Substitutions in an antibody Fv against a STAS/SEC14 domain-containing protein

The target is a STAS/SEC14 domain-containing protein from an Anaerolineae bacterium.

Target sequence: MTEKHHIEWDNLDKTVVLQTYEKGAGKADIYQMADKSAEMLNEVDHTVHLIIIEPVSRSVVSPTELKYLDKKVPPNQGMVMLVGGDKFSEIVKTIGDNLNNKAVANLRFVQTPEEARQYLVDELGVAYP

Starting Fv, numbered sequentially along each chain: VH: EVQLVESGGGLVQPKGSLKLSCAASGFTSNNPATNWVRQAPGKGLEWVARIRSEYGNYVTYYADSVKDRFTISRDDSQSMLYLQMNNLKTEDTAMYYCVRNLGQYWGQGTSVTVSS VL: DIQMTQSPASLSASVGETVTITCRASGNILLDVAWFQQKQGKSPQLLVYNAGVLADGVPSRFSGSGSGTQYSLKINSLQPEDFGSYYCQHSSNNSWTFGGGTKLEIK

Modelled complex:
């Protein structure tokens, strides 16, 4: 079974993690990404922001998945920049209805990965490269 | 400790000029985008201008009410931000704040009074 | 550009009450809403960003909610230090827009 997700540090200071899902990514990829992300964030003592790239513009996130994700959010996780997810009103509504869930509370929509990086630099003082 | 400190405010006549400064200290990463926000006496908050970080090529934006009269700039080597205000009008009378990090950090403001 | 219509313009309440302040955007702003508190003679302070995220050090009696064009700030169990002015704000890559403000006064 081929993994359909990838995770890496997005900058030299290790203040941003880039999470990329491939087409056809499923529940196992979501859980594995959360686990790997938590491991990476535990390697540093400072806040780490996330950029999440999804090739599918809509994700179905069950209550069980939301609960798992909420539990796995490390204390040093900052902003979550979701690339391309804003085009579906269902996703925006789900996030608005669950603002008490740590996995989605700090989530912001952007259209491109570069737009995410611009926001993180301009508003949060992140450094690139 | 992160701090923003405005200076350069004062009393000025209409059509005059004034340059405001904002000294930034305690920021440990790249110098982020910075905004100027003003508040006329007894009134609400009004966004004035924005300058992006070096990563954003220092692009600037202005509210329509100040466009072509005000110029925002920055000197990252000195950790300074500026607002050059030309052709001042009485409606520019306000407390002026510099603001960073989504409004997490505000200075204490510098007062500008435009009066004949 | 996006306009923010804040209501009410003023509000009187007693210590211990719960109040709600609302902002309506002229278009969908995708949770890009912040709320600020300003006490007399002081600089504004960030309370909430991204519609529902409390800023560091903000008491849990404050909460933000909303989606699309309608957003609210709720203050439970008002304390004496909560009286002052409140502003909603939308940010874009280019500019910021503030609501007209709400003055919250002790009854």

All structures and binding outcomes here are predictions from a model, and none is an experimental measurement.

The first step, heavy R50W in CDR-H2, is predicted to be very harmful. Heavy R50 forms salt bridges with target D122 and E123, neighboring acidic residues on a helix. With tryptophan there, the model cannot place the antibody with confidence. A bulky, neutral ring probably makes a poor partner for these carboxylates. The starting design remains the running best.

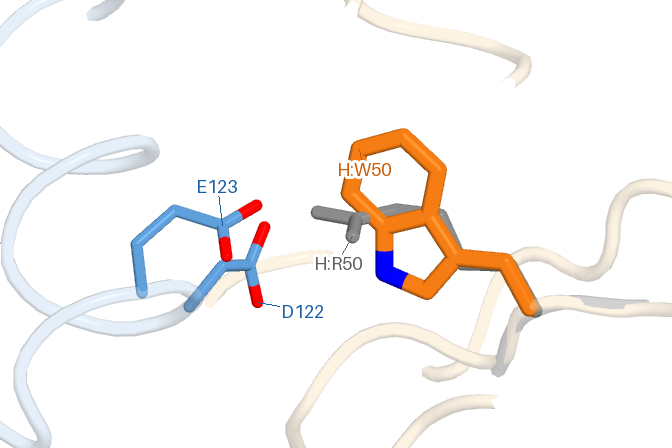
Heavy R50W laid onto the earlier design's pose beside target D122 and E123, with the old side chain gray, the new one orange and target residues blue. In every panel, a dashed line is a polar contact in that particular model; only those that persist from model to model count as bonds in the text.

Heavy Y55R, also in CDR-H2, is predicted to be helpful. The tyrosine hydrogen-bonds to target E114 and lies against E114, R117, Q118, V121 and Y128. Arginine is long enough to keep the packing on the latter residues and makes a salt bridge with E114, which may outweigh the nearby positive charge of target R117. Elsewhere, heavy L102 moves from target Y119 to L124, light Y49 gains target M79, and light D32 stops packing on target R108. Y55R enters the running best.

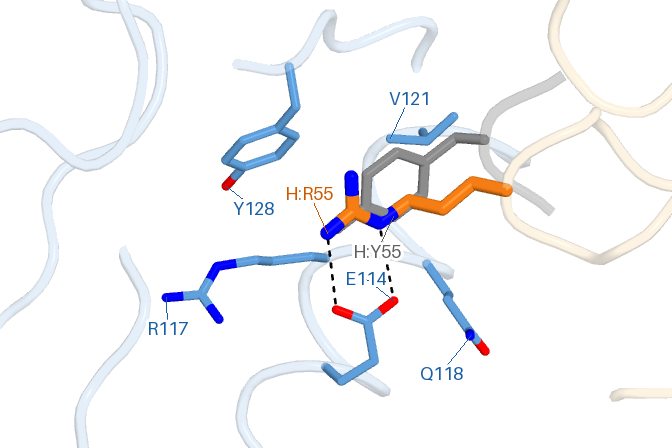
Heavy Y55R with target E114, R117, Q118, V121 and Y128.

In CDR-H3, heavy N101H is predicted to be strongly harmful. Asparagine and histidine both only graze target E123, L124 and G125, but the pose shifts and heavy L102 loses its packing on target L124. The direct contacts explain little, though the larger ring may be hard to accommodate in this loop. The substitution is dropped.

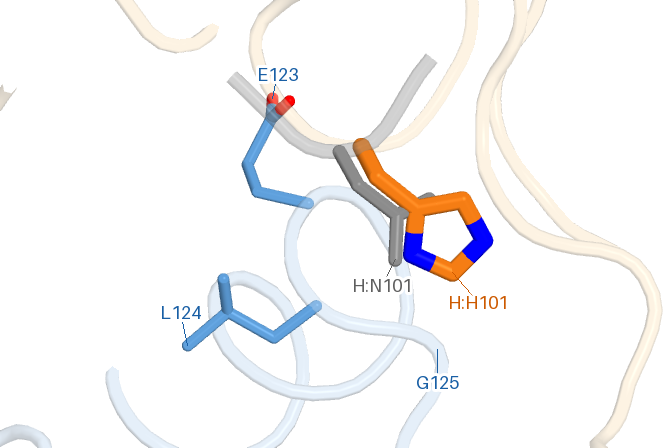
Heavy N101H with target E123, L124 and G125.

At the same position, heavy N101G is predicted to be helpful. Glycine makes only faint contact with target D122 and E123, and the gains appear elsewhere. Heavy Q104 now hydrogen-bonds to the backbone of target E123, and light N50 to target R108 and the backbone of L107. Removing the side chain plausibly lets both chains settle against the target, which also fits the result with histidine. The running best now carries heavy R55 and G101.

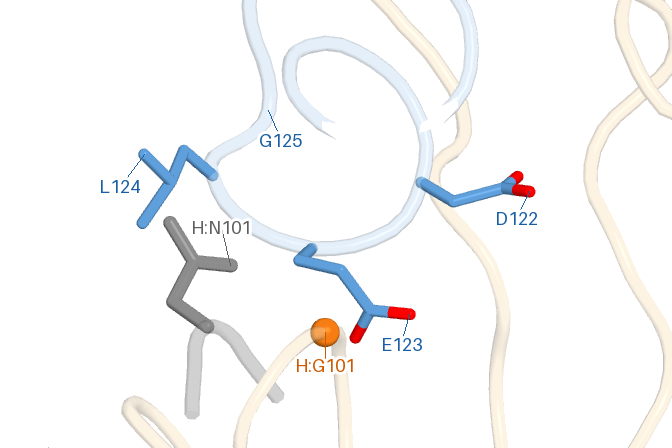
Heavy N101G with target D122, E123, L124 and G125.

The next step combines heavy Q104R, light Y49H and light N50Q, and is predicted to be very harmful. Heavy R104 loses the bond to the target E123 backbone and finds no stable partner. Light H49, a framework residue, only brushes target R108, whereas tyrosine rests on M79 and L124. In CDR-L2, light Q50 gives up the asparagine's contact with target M79 and its bonds to L107 and R108, instead packing on R108 and bonding to the F109 backbone. The pose shifts, rearranging contacts in CDR-H1 and CDR-H2 too. No single substitution can be blamed, and none is kept.

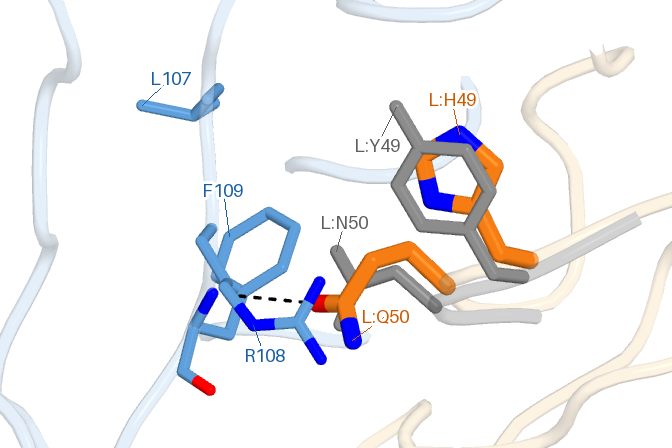
Light N50Q and Y49H with target L107, R108 and F109, the old binder laid onto the new pose.

For heavy R50Y, the prediction is harmful. In the running best, the arginine's salt bridge is with target E123. Tyrosine replaces it with a neutral hydrogen bond, and light N50 loses its bond to target R108. Taken with the tryptophan result, this suggests that the site prefers a positive charge, for which a hydroxyl only partly compensates. Heavy R50 stays.

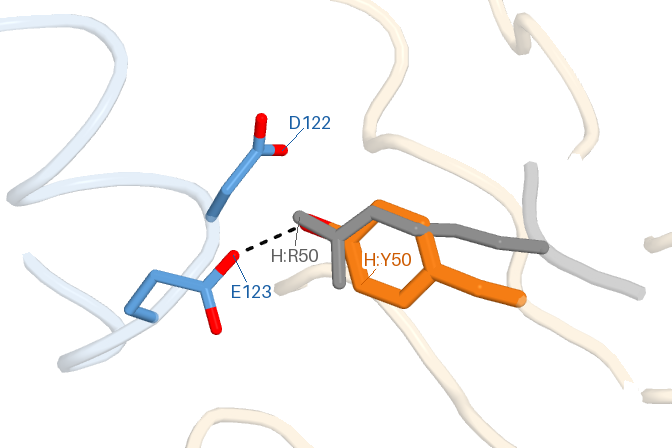
Heavy R50Y with target D122 and E123.

Heavy A33E in CDR-H1 is predicted to be severely harmful. The alanine sits against target D122, and the two share a backbone-to-backbone hydrogen bond. Glutamate leaves the complex without a reliable pose, probably because it pushes a larger, negative side chain toward an already acidic patch. Alanine is retained.

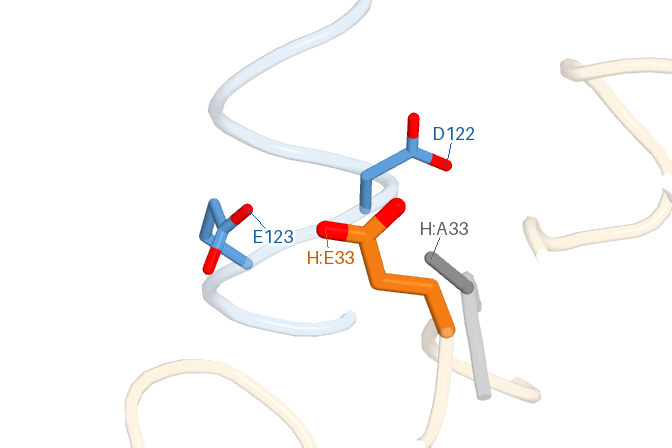
Heavy A33E with target D122 and E123.

A step in CDR-H3, heavy L102R, is predicted to be harmless, though it brings no gain. Arginine keeps the leucine's backbone hydrogen bond and packing with target E123, but loses the contact with L124 and forms no salt bridge. The main chain seems to matter more here than the side chain. The running best is unchanged.

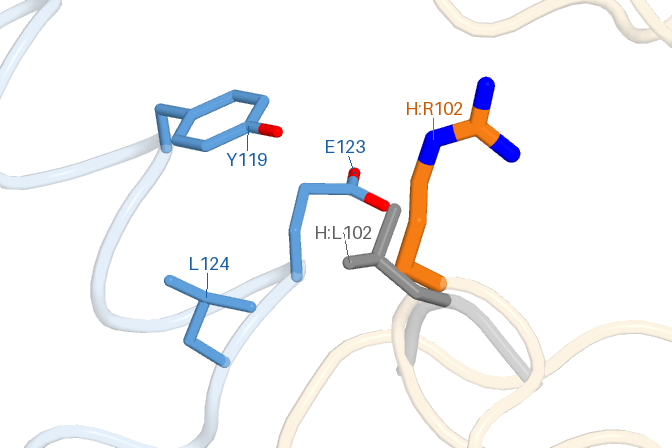
Heavy L102R with target Y119, E123 and L124.

Together, heavy P32R, heavy L102F and light V53N are predicted to be very harmful. Beforehand, heavy P32 rests on target D122, heavy L102 on E123 and L124, and light V53 on N106. Afterward there is no trustworthy pose to inspect. Replacing proline could loosen CDR-H1 next to heavy A33, but the effects cannot be separated, and all are discarded.

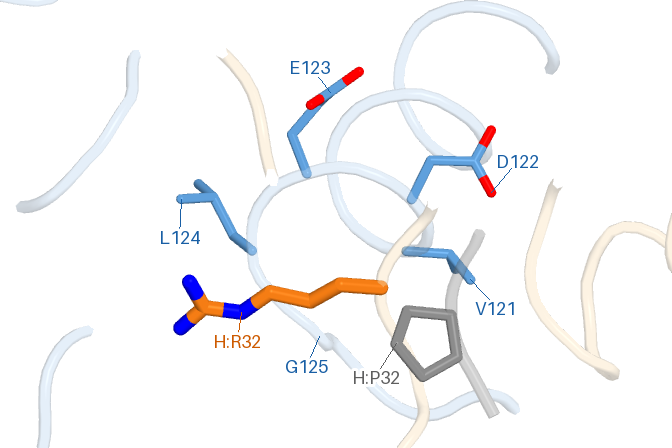
Heavy P32R with target V121, D122, E123, L124 and G125.

The reversion heavy R55Y is predicted to be harmless, leaving the design about level. Tyrosine again hydrogen-bonds to target E114 and covers the same surface, while heavy R52 loses its bond to target Q118. The earlier advantage of arginine does not show now that heavy G101 is present, so the shared packing and a polar link to E114 may matter more than charge. The running best keeps arginine.

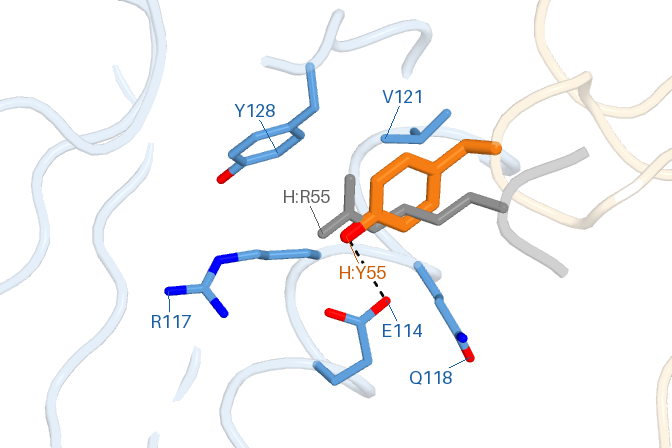
Heavy R55Y with target E114, R117, Q118, V121 and Y128.

Light N50I is predicted to be harmful. Isoleucine still touches target M79, but its hydrocarbon side chain cannot replace the asparagine's hydrogen bonds to target R108 and the L107 backbone. Light Y49 also loses target M79, while light L31 gains packing on target K93. The edge of this target strand appears to need a polar partner, and light N50 stays.

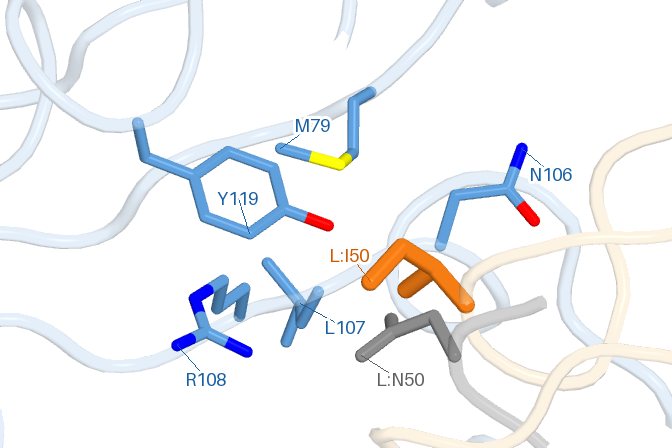
Light N50I with target M79, N106, L107, R108 and Y119.

In CDR-L3, light N94D is predicted to be harmless. The asparagine has no lasting contact with the target. Aspartate brings a like charge near target E123 with no evident cost, perhaps because the position is peripheral. It offers no improvement and is not carried forward.

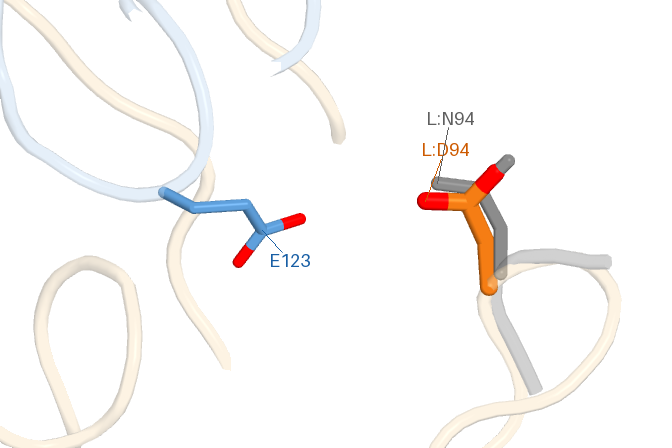
Light N94D with target E123.

The combination of heavy L102I, light L31F and light V33L is predicted to be helpful. Heavy I102 keeps the backbone bond and packing with target E123 but loses L124. In CDR-L1, light L31 only skims target K93, whereas phenylalanine packs on both K93 and F109, and neighboring light L30 gains target E90. Neither valine nor leucine at light 33 has a stable target contact. The added CDR-L1 packing is a plausible explanation, but no variant isolates it. The whole set joins the running best.

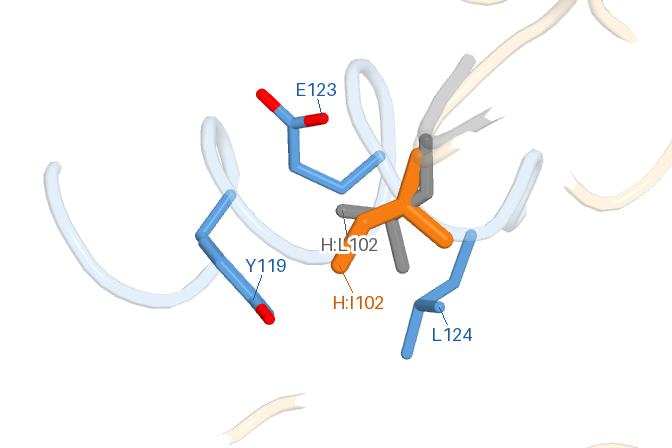
Heavy L102I with target Y119, E123 and L124.

Light Y49R is predicted to be harmful. Arginine stays on target M79 and hydrogen-bonds to N106, but gives up the tyrosine's packing on L124. Light N50 also loses its packing on target M79 and its bond to R108, although heavy I102 gains a backbone bond to target E123. An aromatic ring probably suits the greasy M79 and L124 surface better and supports light N50. Tyrosine is kept.

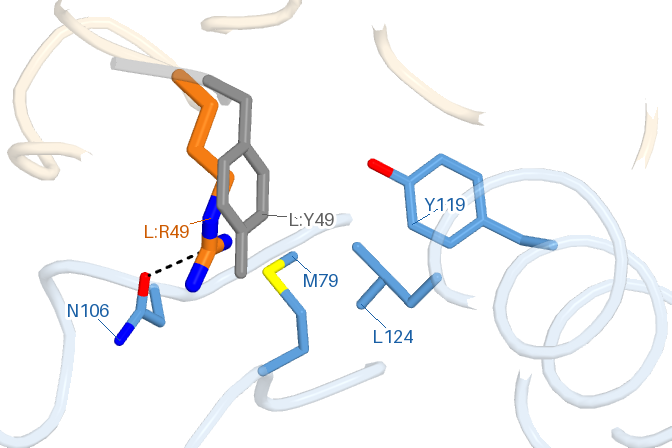
Light Y49R with target M79, N106, Y119 and L124.

With heavy I102N, the predicted effect is harmless. Asparagine preserves the backbone bond and packing with target E123, while heavy Q104 loses its own bond to that residue. As with arginine, the main-chain contact survives a change of side chain. The running best keeps isoleucine.

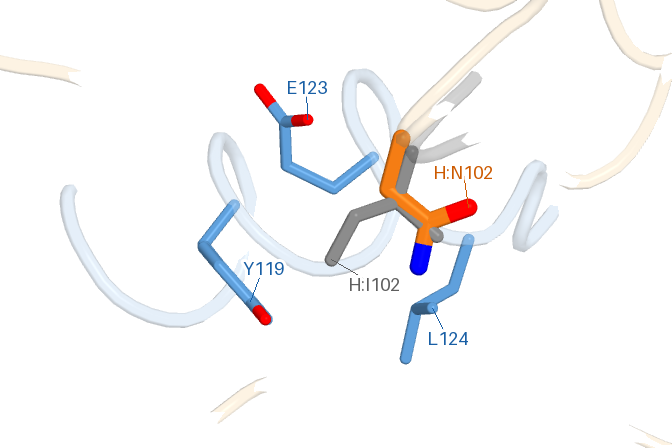
Heavy I102N with target Y119, E123 and L124.

The best design overall carries heavy Y55R, N101G and L102I with light L31F and V33L. It is predicted to be a large improvement on the start, and its interface is modelled with confidence.

Final Fv: VH: EVQLVESGGGLVQPKGSLKLSCAASGFTSNNPATNWVRQAPGKGLEWVARIRSERGNYVTYYADSVKDRFTISRDDSQSMLYLQMNNLKTEDTAMYYCVRGIGQYWGQGTSVTVSS VL: DIQMTQSPASLSASVGETVTITCRASGNILFDLAWFQQKQGKSPQLLVYNAGVLADGVPSRFSGSGSGTQYSLKINSLQPEDFGSYYCQHSSNNSWTFGGGTKLEIK

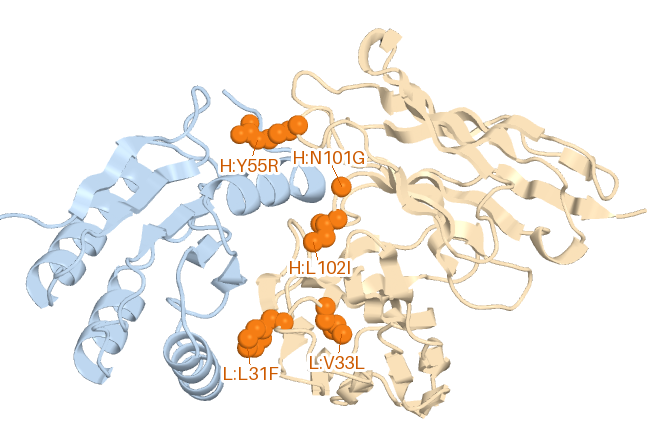
The final complex, with the target pale blue, the binder pale orange and side chains that differ from the start as orange spheres.

The predictions favor a heavy chain anchored on target D122 and E123. Arginines at heavy 50 and 52 pair with these acids, heavy S53 hydrogen-bonds to D122, and heavy 33 and 102 supply backbone bonds. Heavy 33 does well as alanine and heavy 101 as glycine, while heavy 102 tolerates varied side chains. Heavy 55 can be arginine or tyrosine, each able to lie along the helix and reach target E114.

On the light chain, they favor Y49 over target M79 and L124, and the short amide of N50 against target L107 and R108, with D32 also pairing with R108. Hydrophobic residues at light 30 and 31 cover target E90, K93 and F109, though that gain is seen only in combination. The predictions argue against aromatics at heavy 50, glutamate at heavy 33, histidine at heavy 101, arginine at light 49 and a nonpolar side chain at light 50.